# Designing a minibinder for a GTP cyclohydrolase 1 type 2 homolog

The target is a GTP cyclohydrolase 1 type 2 homolog from Mycobacterium, or possibly one domain of it.

Target sequence: MSVRLADVIEVLDQAYPPRLAESWDSVGLVCGDPADVVDSVTVAVDATAAVVDEVPEGGLLLAHHPLLLRGVDTVAASTPKGALVHRLIRSGRSLFTAHTNADSASPGSPTRWRRRWV

Starting binder sequence: MKPLIELEGLKPVRISLLKDEGGKDVVIAEVEVITPGIKSSSSRSKRYYEEFVEKIEKIDYSEDKAKEAFLARIKDSFDFLLALYRDKLAQ

Co-folded model of the target and the binder:
Amino acid sequence: MSVRLADVIEVLDQAYPPRLAESWDSVGLVCGDPADVVDSVTVAVDATAAVVDEVPEGGLLLAHHPLLLRGVDTVAASTPKGALVHRLIRSGRSLFTAHTNADSASPGSPTRWRRRWV
Amino acid sequence: MKPLIELEGLKPVRISLLKDEGGKDVVIAEVEVITPGIKSSSSRSKRYYEEFVEKIEKIDYSEDKAKEAFLARIKDSFDFLLALYRDKLAQ
Repeated sequence: MSVRLADVIEVLDQAYPPRLAESWDSVGLVCGDPADVVDSVTVAVDATAAVVDEVPEGGLLLAHHPLLLRGVDTVAASTPKGALVHRLIRSGRSLFTAHTNADSASPGSPTRWRRRWV
Repeated sequence: MKPLIELEGLKPVRISLLKDEGGKDVVIAEVEVITPGIKSSSSRSKRYYEEFVEKIEKIDYSEDKAKEAFLARIKDSFDFLLALYRDKLAQ
């Protein structure tokens, strides 16, 4: 039995529809091949170098904040964001962002909390 | 840009689909709470953590359901992390 990145993307797009993202936002698959097998997903707020290092090789990183929000002129490994992109790609890791679409779709509203407090 | 100190206080959650020694599919969720507010100080965050652990402990590990459980845990884990993140921002 295997799960592909495309299967995970389908679940994420259903849970956090891209159409709910703000117009200025950058959500979805940042790097990775949808045909690849994925057997781990790491979820984090930010895709920092420390977090990327914690992702198993071949795994998907699901991050809340976009790494490349306003884009880049280069992904050369001599630049901070380029180094992260190179590290992800060379190790077979993928990166997906669910940001303002996750905020809009998420039932993380305090409503569930308040019910449980009583 | 958000403060890096606050962001670095939330550890990642990792969901894996692995094979045990007998070749049976298992789903493993690795959760580590580093910030004191998550482990010890907020009743909301502690309750979210306890509810998440309870969901994980009820996972059906049969081979036919392991893929489905793995995919379902991704959403649950991300929702859990975002709930903790929002609670931390509100403090």

All structures here are computer models, and all binding effects are predictions from scoring them, not measurements.

## The strand edge and outlying positions

Trial 1 makes V13->W + E63->V in the binder. V13, in the second strand, packs and forms a backbone hydrogen bond with target V43, while loop residue E63 grazes target M1. The variant ranks about level with the starting design, which remains the incumbent. W13 keeps valine's contacts, and V63 settles against target M1. Backbone pairing needs no particular side chain, which may explain the tolerance.

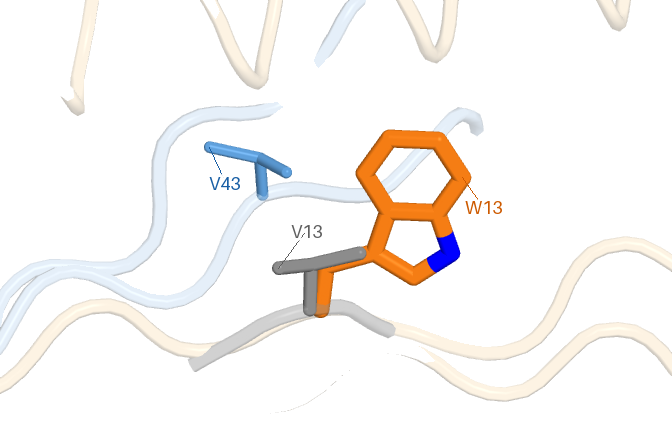
V13->W beside target V43, with the old side chain gray, the new one orange and the target blue. The close-ups each come from a single predicted structure, whose polar contacts are dashed; a bond that most other predictions lack is treated as absent in the text.

Trial 2 is K39->F + E51->R, in a binder loop and the first helix, where neither residue has a steady target contact. It scores above the incumbent and replaces it. The new residues also stay clear of the target, so contacts do not explain the gain.

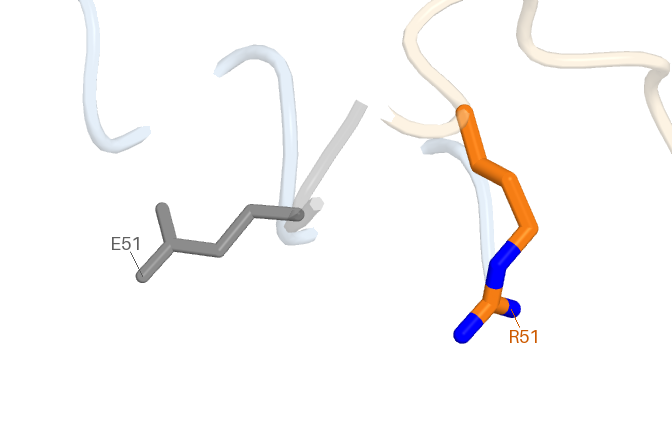
E51->R, with the old binder laid onto the new pose and no target residue near enough to draw.

Trial 3 alters the binder's second helix with R73->I + L81->Q. R73 has no lasting partner, whereas L81 lies against target V43, A44 and V45. The result is superior by the score, and both mutations are carried forward. I73 makes no steady contact and Q81 only brushes target V43, but binder V13 and F80 gain packing on target W117. That may offset the lost leucine contacts, though neither mutation can be credited alone.

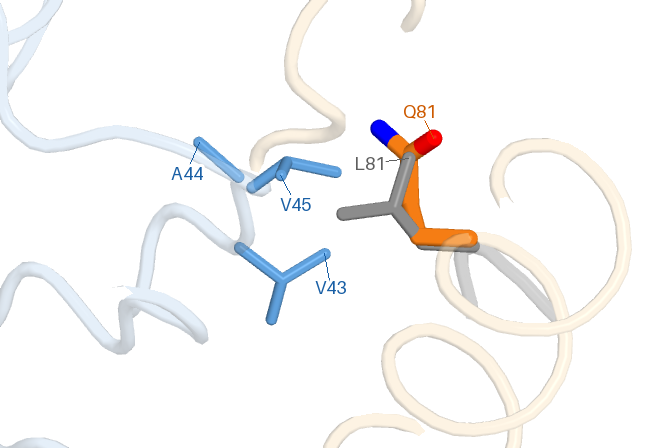
L81->Q beside target V43, A44 and V45.

In trial 4, T35->L + Y48->R changes a loop residue and a first-helix residue, neither with a steady target contact in the incumbent. The ranking hardly moves, and the pair is dropped. The replacements find no partners either. Binder F52 and S77 reach target W113 as binder V13 leaves W117, perhaps an even exchange.

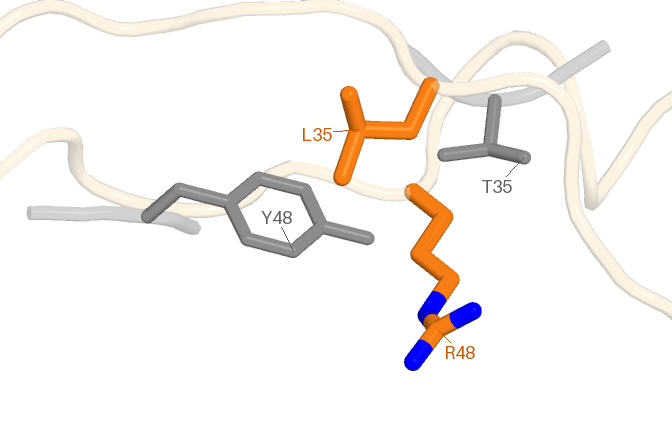
T35->L + Y48->R, with the old binder laid onto the new pose and no target residue in range.

## Contacts along the target's V41 and V43 strand

Trial 5 combines L17->Y + F70->L. The backbone of binder L17 hydrogen-bonds to target D39, and F70, on the second helix, covers target V3, D39 and S40. This variant scores far below the incumbent. The pose shifts, Y17 trades the backbone bond for packing on target M1, and L70 reaches only target V3. Lost strand pairing and a poorer fit at position 70 could each contribute.

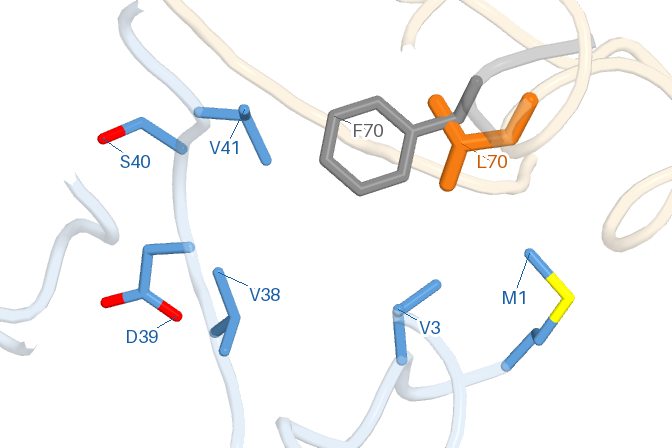
F70->L among target M1, V3 and V38 to V41.

Trial 6 makes K75->R + F78->H on the same helix. K75 contacts target A15 and Y16, and F78 nestles among target Y16, V43, L62, A63, H64 and A98. The design ranks much worse. R75 preserves lysine's contacts. H78 hydrogen-bonds to target Y16 but loses A63, H64 and A98 as the pose moves. A smaller, polar ring probably suits this largely hydrophobic pocket poorly.

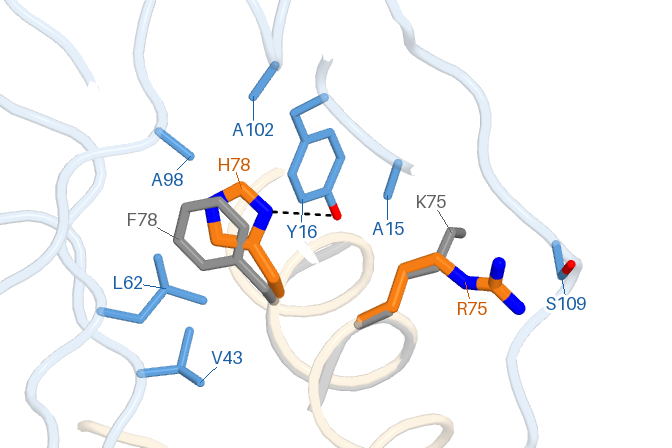
K75->R + F78->H near target A15, Y16, V43, L62 and A98.

Trial 7 is L7->I + I15->E. Binder L7 sits in a loop without steady contacts, while I15 pairs with the backbone of target V41 and packs on V43. The variant is markedly inferior by the score. I7 stays off the target, and E15 retains the backbone bond but loses the packing in a shifted pose. A carboxylate beside nonpolar valines is the likelier cause, since charge is costly to shield from water.

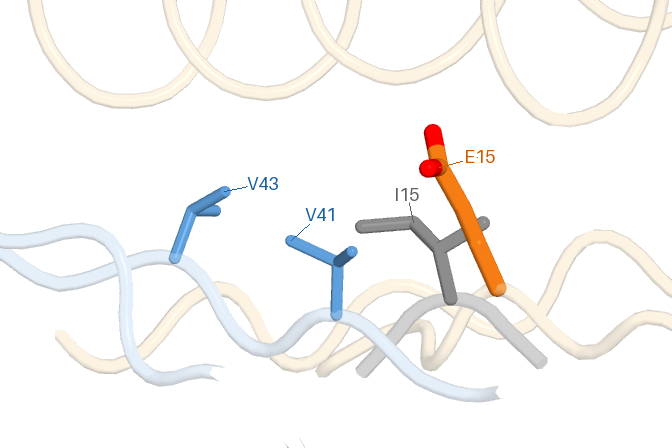
I15->E beside target V41 and V43.

## The rim and center of the interface

Trial 8 introduces E32->W + Y85->L. In the binder's third strand, E32 lies near the like charge of target E54. On the second helix, Y85 packs on target V45, H64 and H65 and hydrogen-bonds to H65. The score is about unchanged, so the incumbent stays. W32 packs on target E54, while L85 merely skims target V45 and H64. Relief of repulsion may balance the loss of tyrosine's contacts.

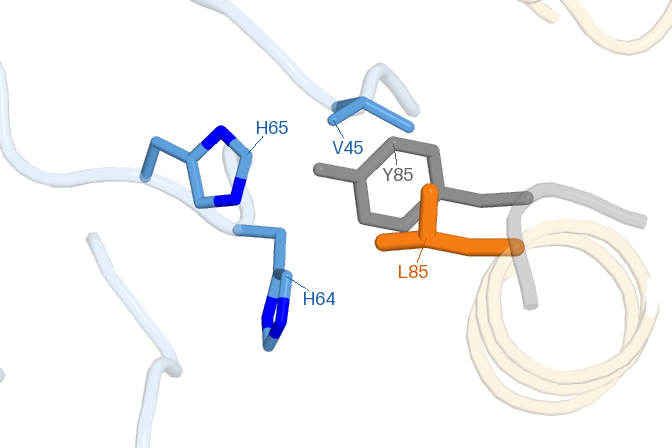
Y85->L beside target V45, H64 and H65.

In trial 9, P12->N + D76->Y replaces a loop proline resting on target A44 and V51 and a helical aspartate against target W113. It ranks worse than the incumbent. Y76 still meets target W113, but N12 only grazes target V43, A44 and V51. Proline's rigid, nonpolar ring may fit this patch better than a flexible amide.

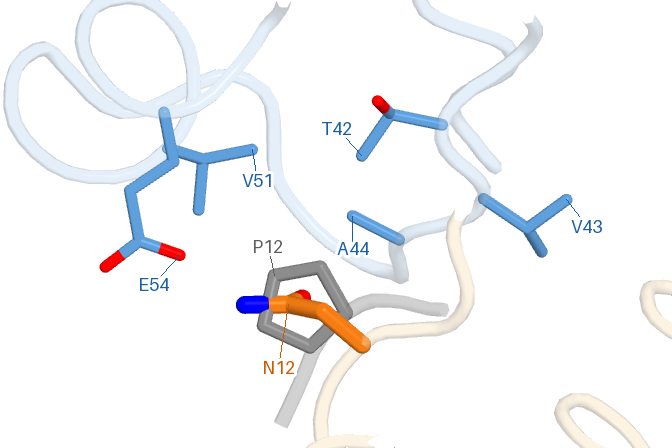
P12->N near target T42, V43, A44, V51 and E54.

Trial 10 makes F70->K + D87->H on the second helix. F70 spans target V3, D39 and S40, and D87 has no steady partner. The score falls far below the incumbent's, and modelling yields no reliable bound arrangement, so new contacts cannot be read. Although lysine might seem a match for target D39, the site plausibly depends more on phenylalanine's flat, nonpolar face.

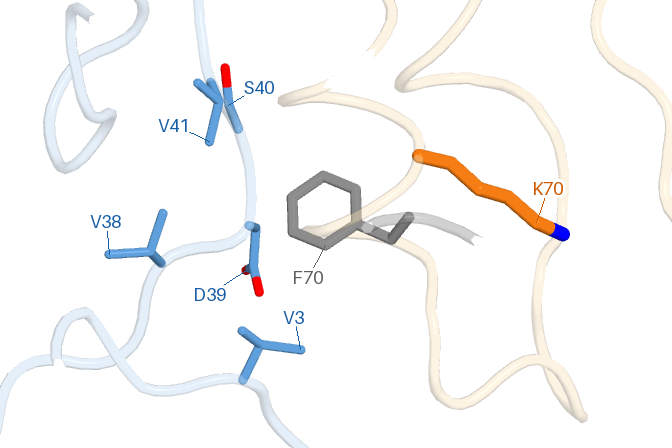
F70->K laid onto the earlier design's pose, near target V3 and V38 to V41.

Trial 11, P12->A + D76->L, revisits the binder residues that touch target A44 and V51 and target W113, respectively. It proves inferior by the score. The pose moves, A12 makes only glancing contacts with target T42 to A44, and L76 leaves the target. Both proline replacements lose firm packing, suggesting that the ring matters in this pose, but each comes with a mutation of D76.

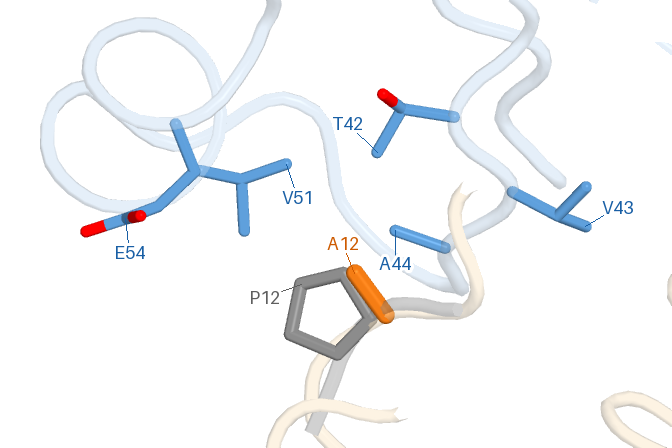
P12->A near target T42, V43, A44, V51 and E54.

Trial 12 pairs L10->V + E50->M. Loop residue L10 lightly touches target V45, and E50, in the first helix, has no steady contact. The variant scores below the incumbent. Yet V10 packs more fully on target V45, binder Q81 gains a hydrogen bond to the backbone of target V43, and M50 stays clear. These contacts do not account for the decline.

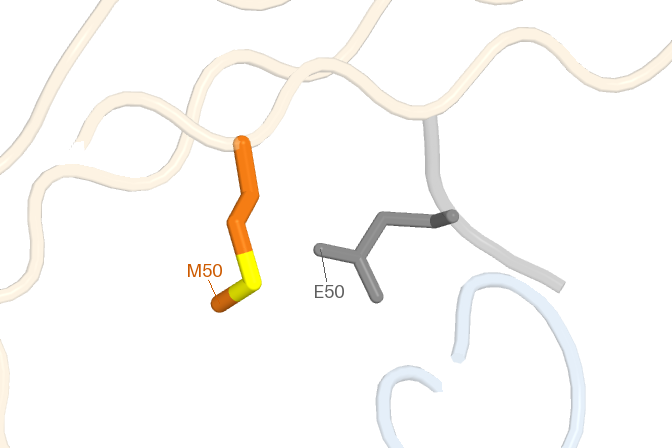
E50->M, with the old binder laid onto the new pose and no target residue close by.

Trial 13 enlarges second-helix side chains through S77->Y + Y85->W. S77 brushes target V43, and Y85 engages target V45, H64 and H65. The variant ranks roughly even with the incumbent and is not kept. Y77 adds no firm contact, while W85 packs on target V45 and H65 without the hydrogen bond. Together with trial 8, this suggests that position 85 accepts several bulky side chains.

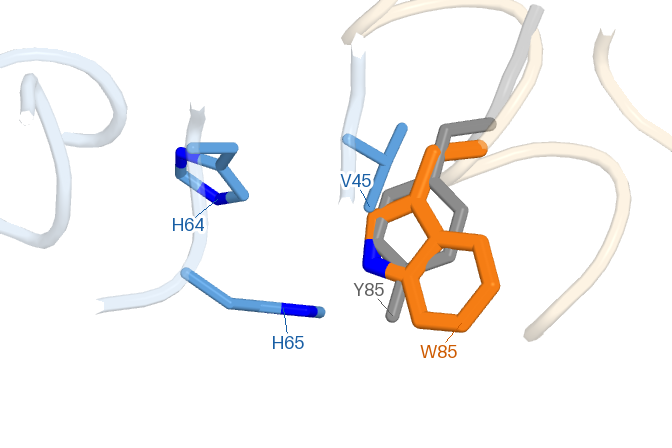
Y85->W beside target V45, H64 and H65.

Trial 14 is E63->S + L82->F. In the incumbent, E63 lies against target M1 and L82 against target H64. The design ranks far worse. S63 loses its contact, and F82 extends to target A102 and D103. Meanwhile the pose shifts, pulling binder P12 off target V51 and binder V13 out of its packing on target V43. The larger ring may displace the binder, although the serine could share responsibility.

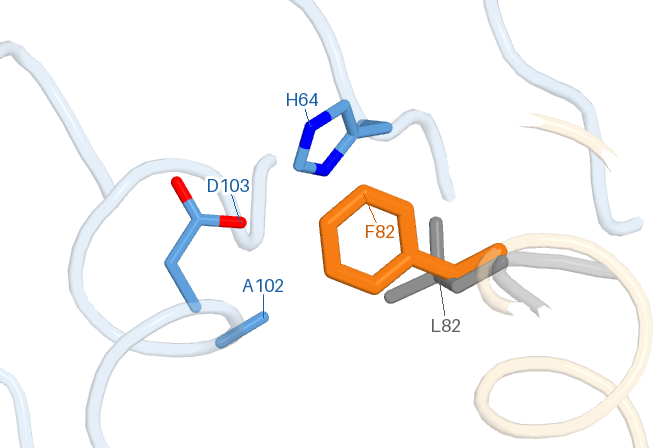
L82->F beside target H64, A102 and D103.

Trial 15 makes I15->T + F78->R, changing the strand residue against target V41 and V43 and the ring in the pocket around target Y16 and L62. By the score it is greatly inferior, and no dependable pose emerges. As in trials 6 and 7, polar groups replace hydrophobic ones at these positions. Burying arginine is probably especially costly, though its effect is not isolated.

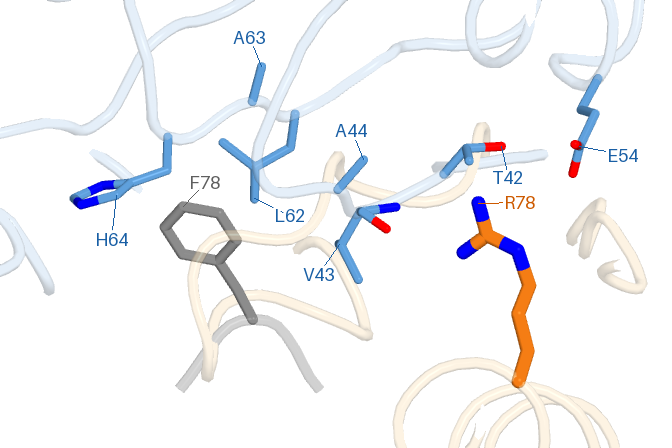
F78->R laid onto the earlier design's pose, near target V43, L62, A63 and H64.

## Outer positions and the region around target M1 and D39

Trial 16 is L4->K + S41->P, in the binder's first strand and a loop, both without steady target contacts. It scores far above the incumbent and takes its place. Neither new residue engages the target, but the pose changes. Binder P12 leaves target A44 and V51, and binder V13 loses its backbone bond to target V43. The third strand moves in, with I28 on target M1, A29 on target D39, and E30 bonded to the backbone of D39. The mutations may favor this pairing indirectly, by altering the binder's own conformation.

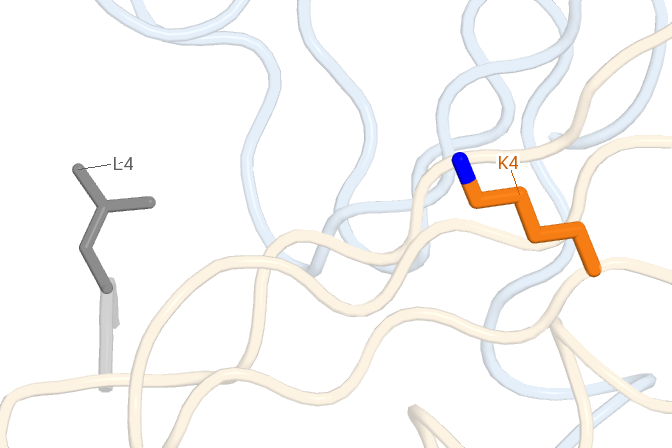
L4->K, with the old binder laid onto the new pose and no target residue within drawing range.

Trial 17 applies S45->N + A83->Q to the first and second helices, at positions with no lasting target contact. The result ranks much worse than the new incumbent. N45 remains free and Q83 reaches target P110, but binder I28, A29 and E30 lose the contacts just gained, and binder P12 returns to target A44 and V51. A slide back toward the earlier pose probably explains the drop, though its trigger is unclear.

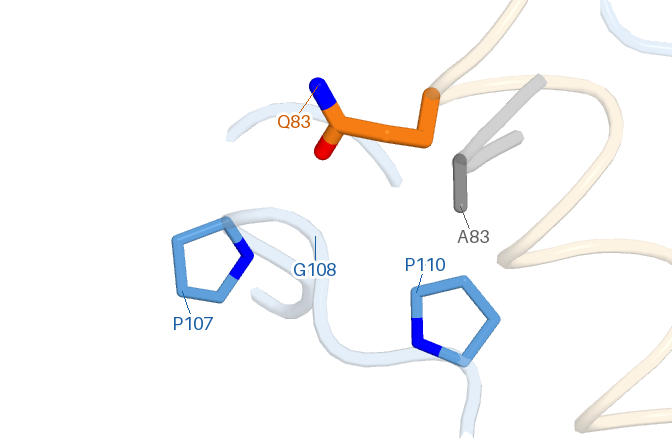
A83->Q near target P107, G108 and P110.

Trial 18 combines A29->H + F70->Y. Binder A29 sits against target D39, and F70 now covers target M1, V3 and D39. The variant scores far below the incumbent. H29 loses contact, while Y70 gives up target M1 and hydrogen-bonds to the backbone of target V38 and S40. Binder E30 loses its backbone bond to target D39, and binder V13 pairs with target V43 again. Histidine's bulk or tyrosine's hydroxyl may obstruct the third-strand pairing.

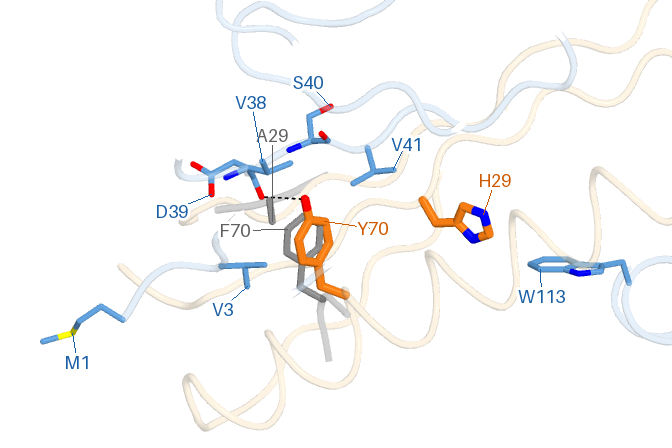
A29->H + F70->Y near target M1, V3 and V38 to V41.

Trial 19 makes L7->K + T35->L at binder loop positions lacking steady target contacts. The score is essentially the same, and the incumbent stands. Both new side chains remain off the target. Binder I34 gains target A44, while binder A29 and E30 lose packing on target D39 and S40, changes that appear to cancel.

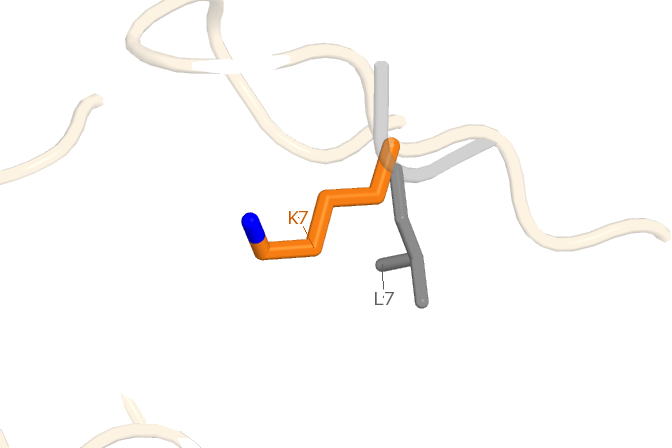
L7->K, with no target residue near enough to draw.

## What the predictions favor at this surface

The best design comes from trial 16 and carries L4->K + K39->F + S41->P + E51->R + R73->I + L81->Q. It ranks far better than the starting design, and its interface is modelled with confidence.

Final binder sequence: MKPKIELEGLKPVRISLLKDEGGKDVVIAEVEVITPGIFSPSSRSKRYYERFVEKIEKIDYSEDKAKEAFLAIIKDSFDFQLALYRDKLAQ

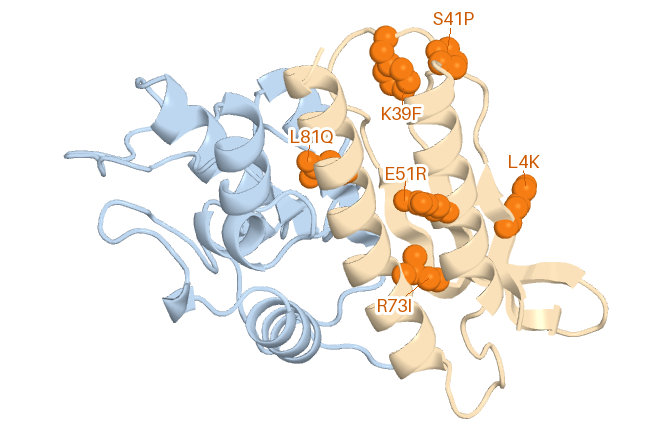
The final complex, with the target pale blue, the binder pale orange and side chains that differ from the start as orange spheres.

The predictions favor a binder that pairs a strand with the target's exposed strand edge and lays a helix alongside. In the final model, binder E30, E32 and I34 make backbone hydrogen bonds along target D39, V41 and V43. Nonpolar I28, V31 and I34 add packing, and small A29 fits against target D39.

On the helix, the models favor phenylalanine at binder position 70, over target M1, V3 and D39, and at position 78, in the pocket around target Y16, V43 and L62. Every variant replacing either ranks far worse, although each carries a second mutation. Aliphatic L71 and I74 cover target V8, V11 and V41, and L82 meets target H64. Polar residues border this core: binder K67 and R86 form salt bridges with target D7 and D103, D79 hydrogen-bonds to target Y16, and Q81 to the backbone of target A44. Position 85 tolerated leucine and tryptophan in the earlier pose.

The predictions argue against polar or charged groups at the hydrophobic anchors and, more tentatively, against extra bulk at binder positions 29 and 82. Added contacts alone do not ensure better predicted binding, and mutations away from the interface can accompany a change of strand pairing, so each variant is best judged by its whole pose.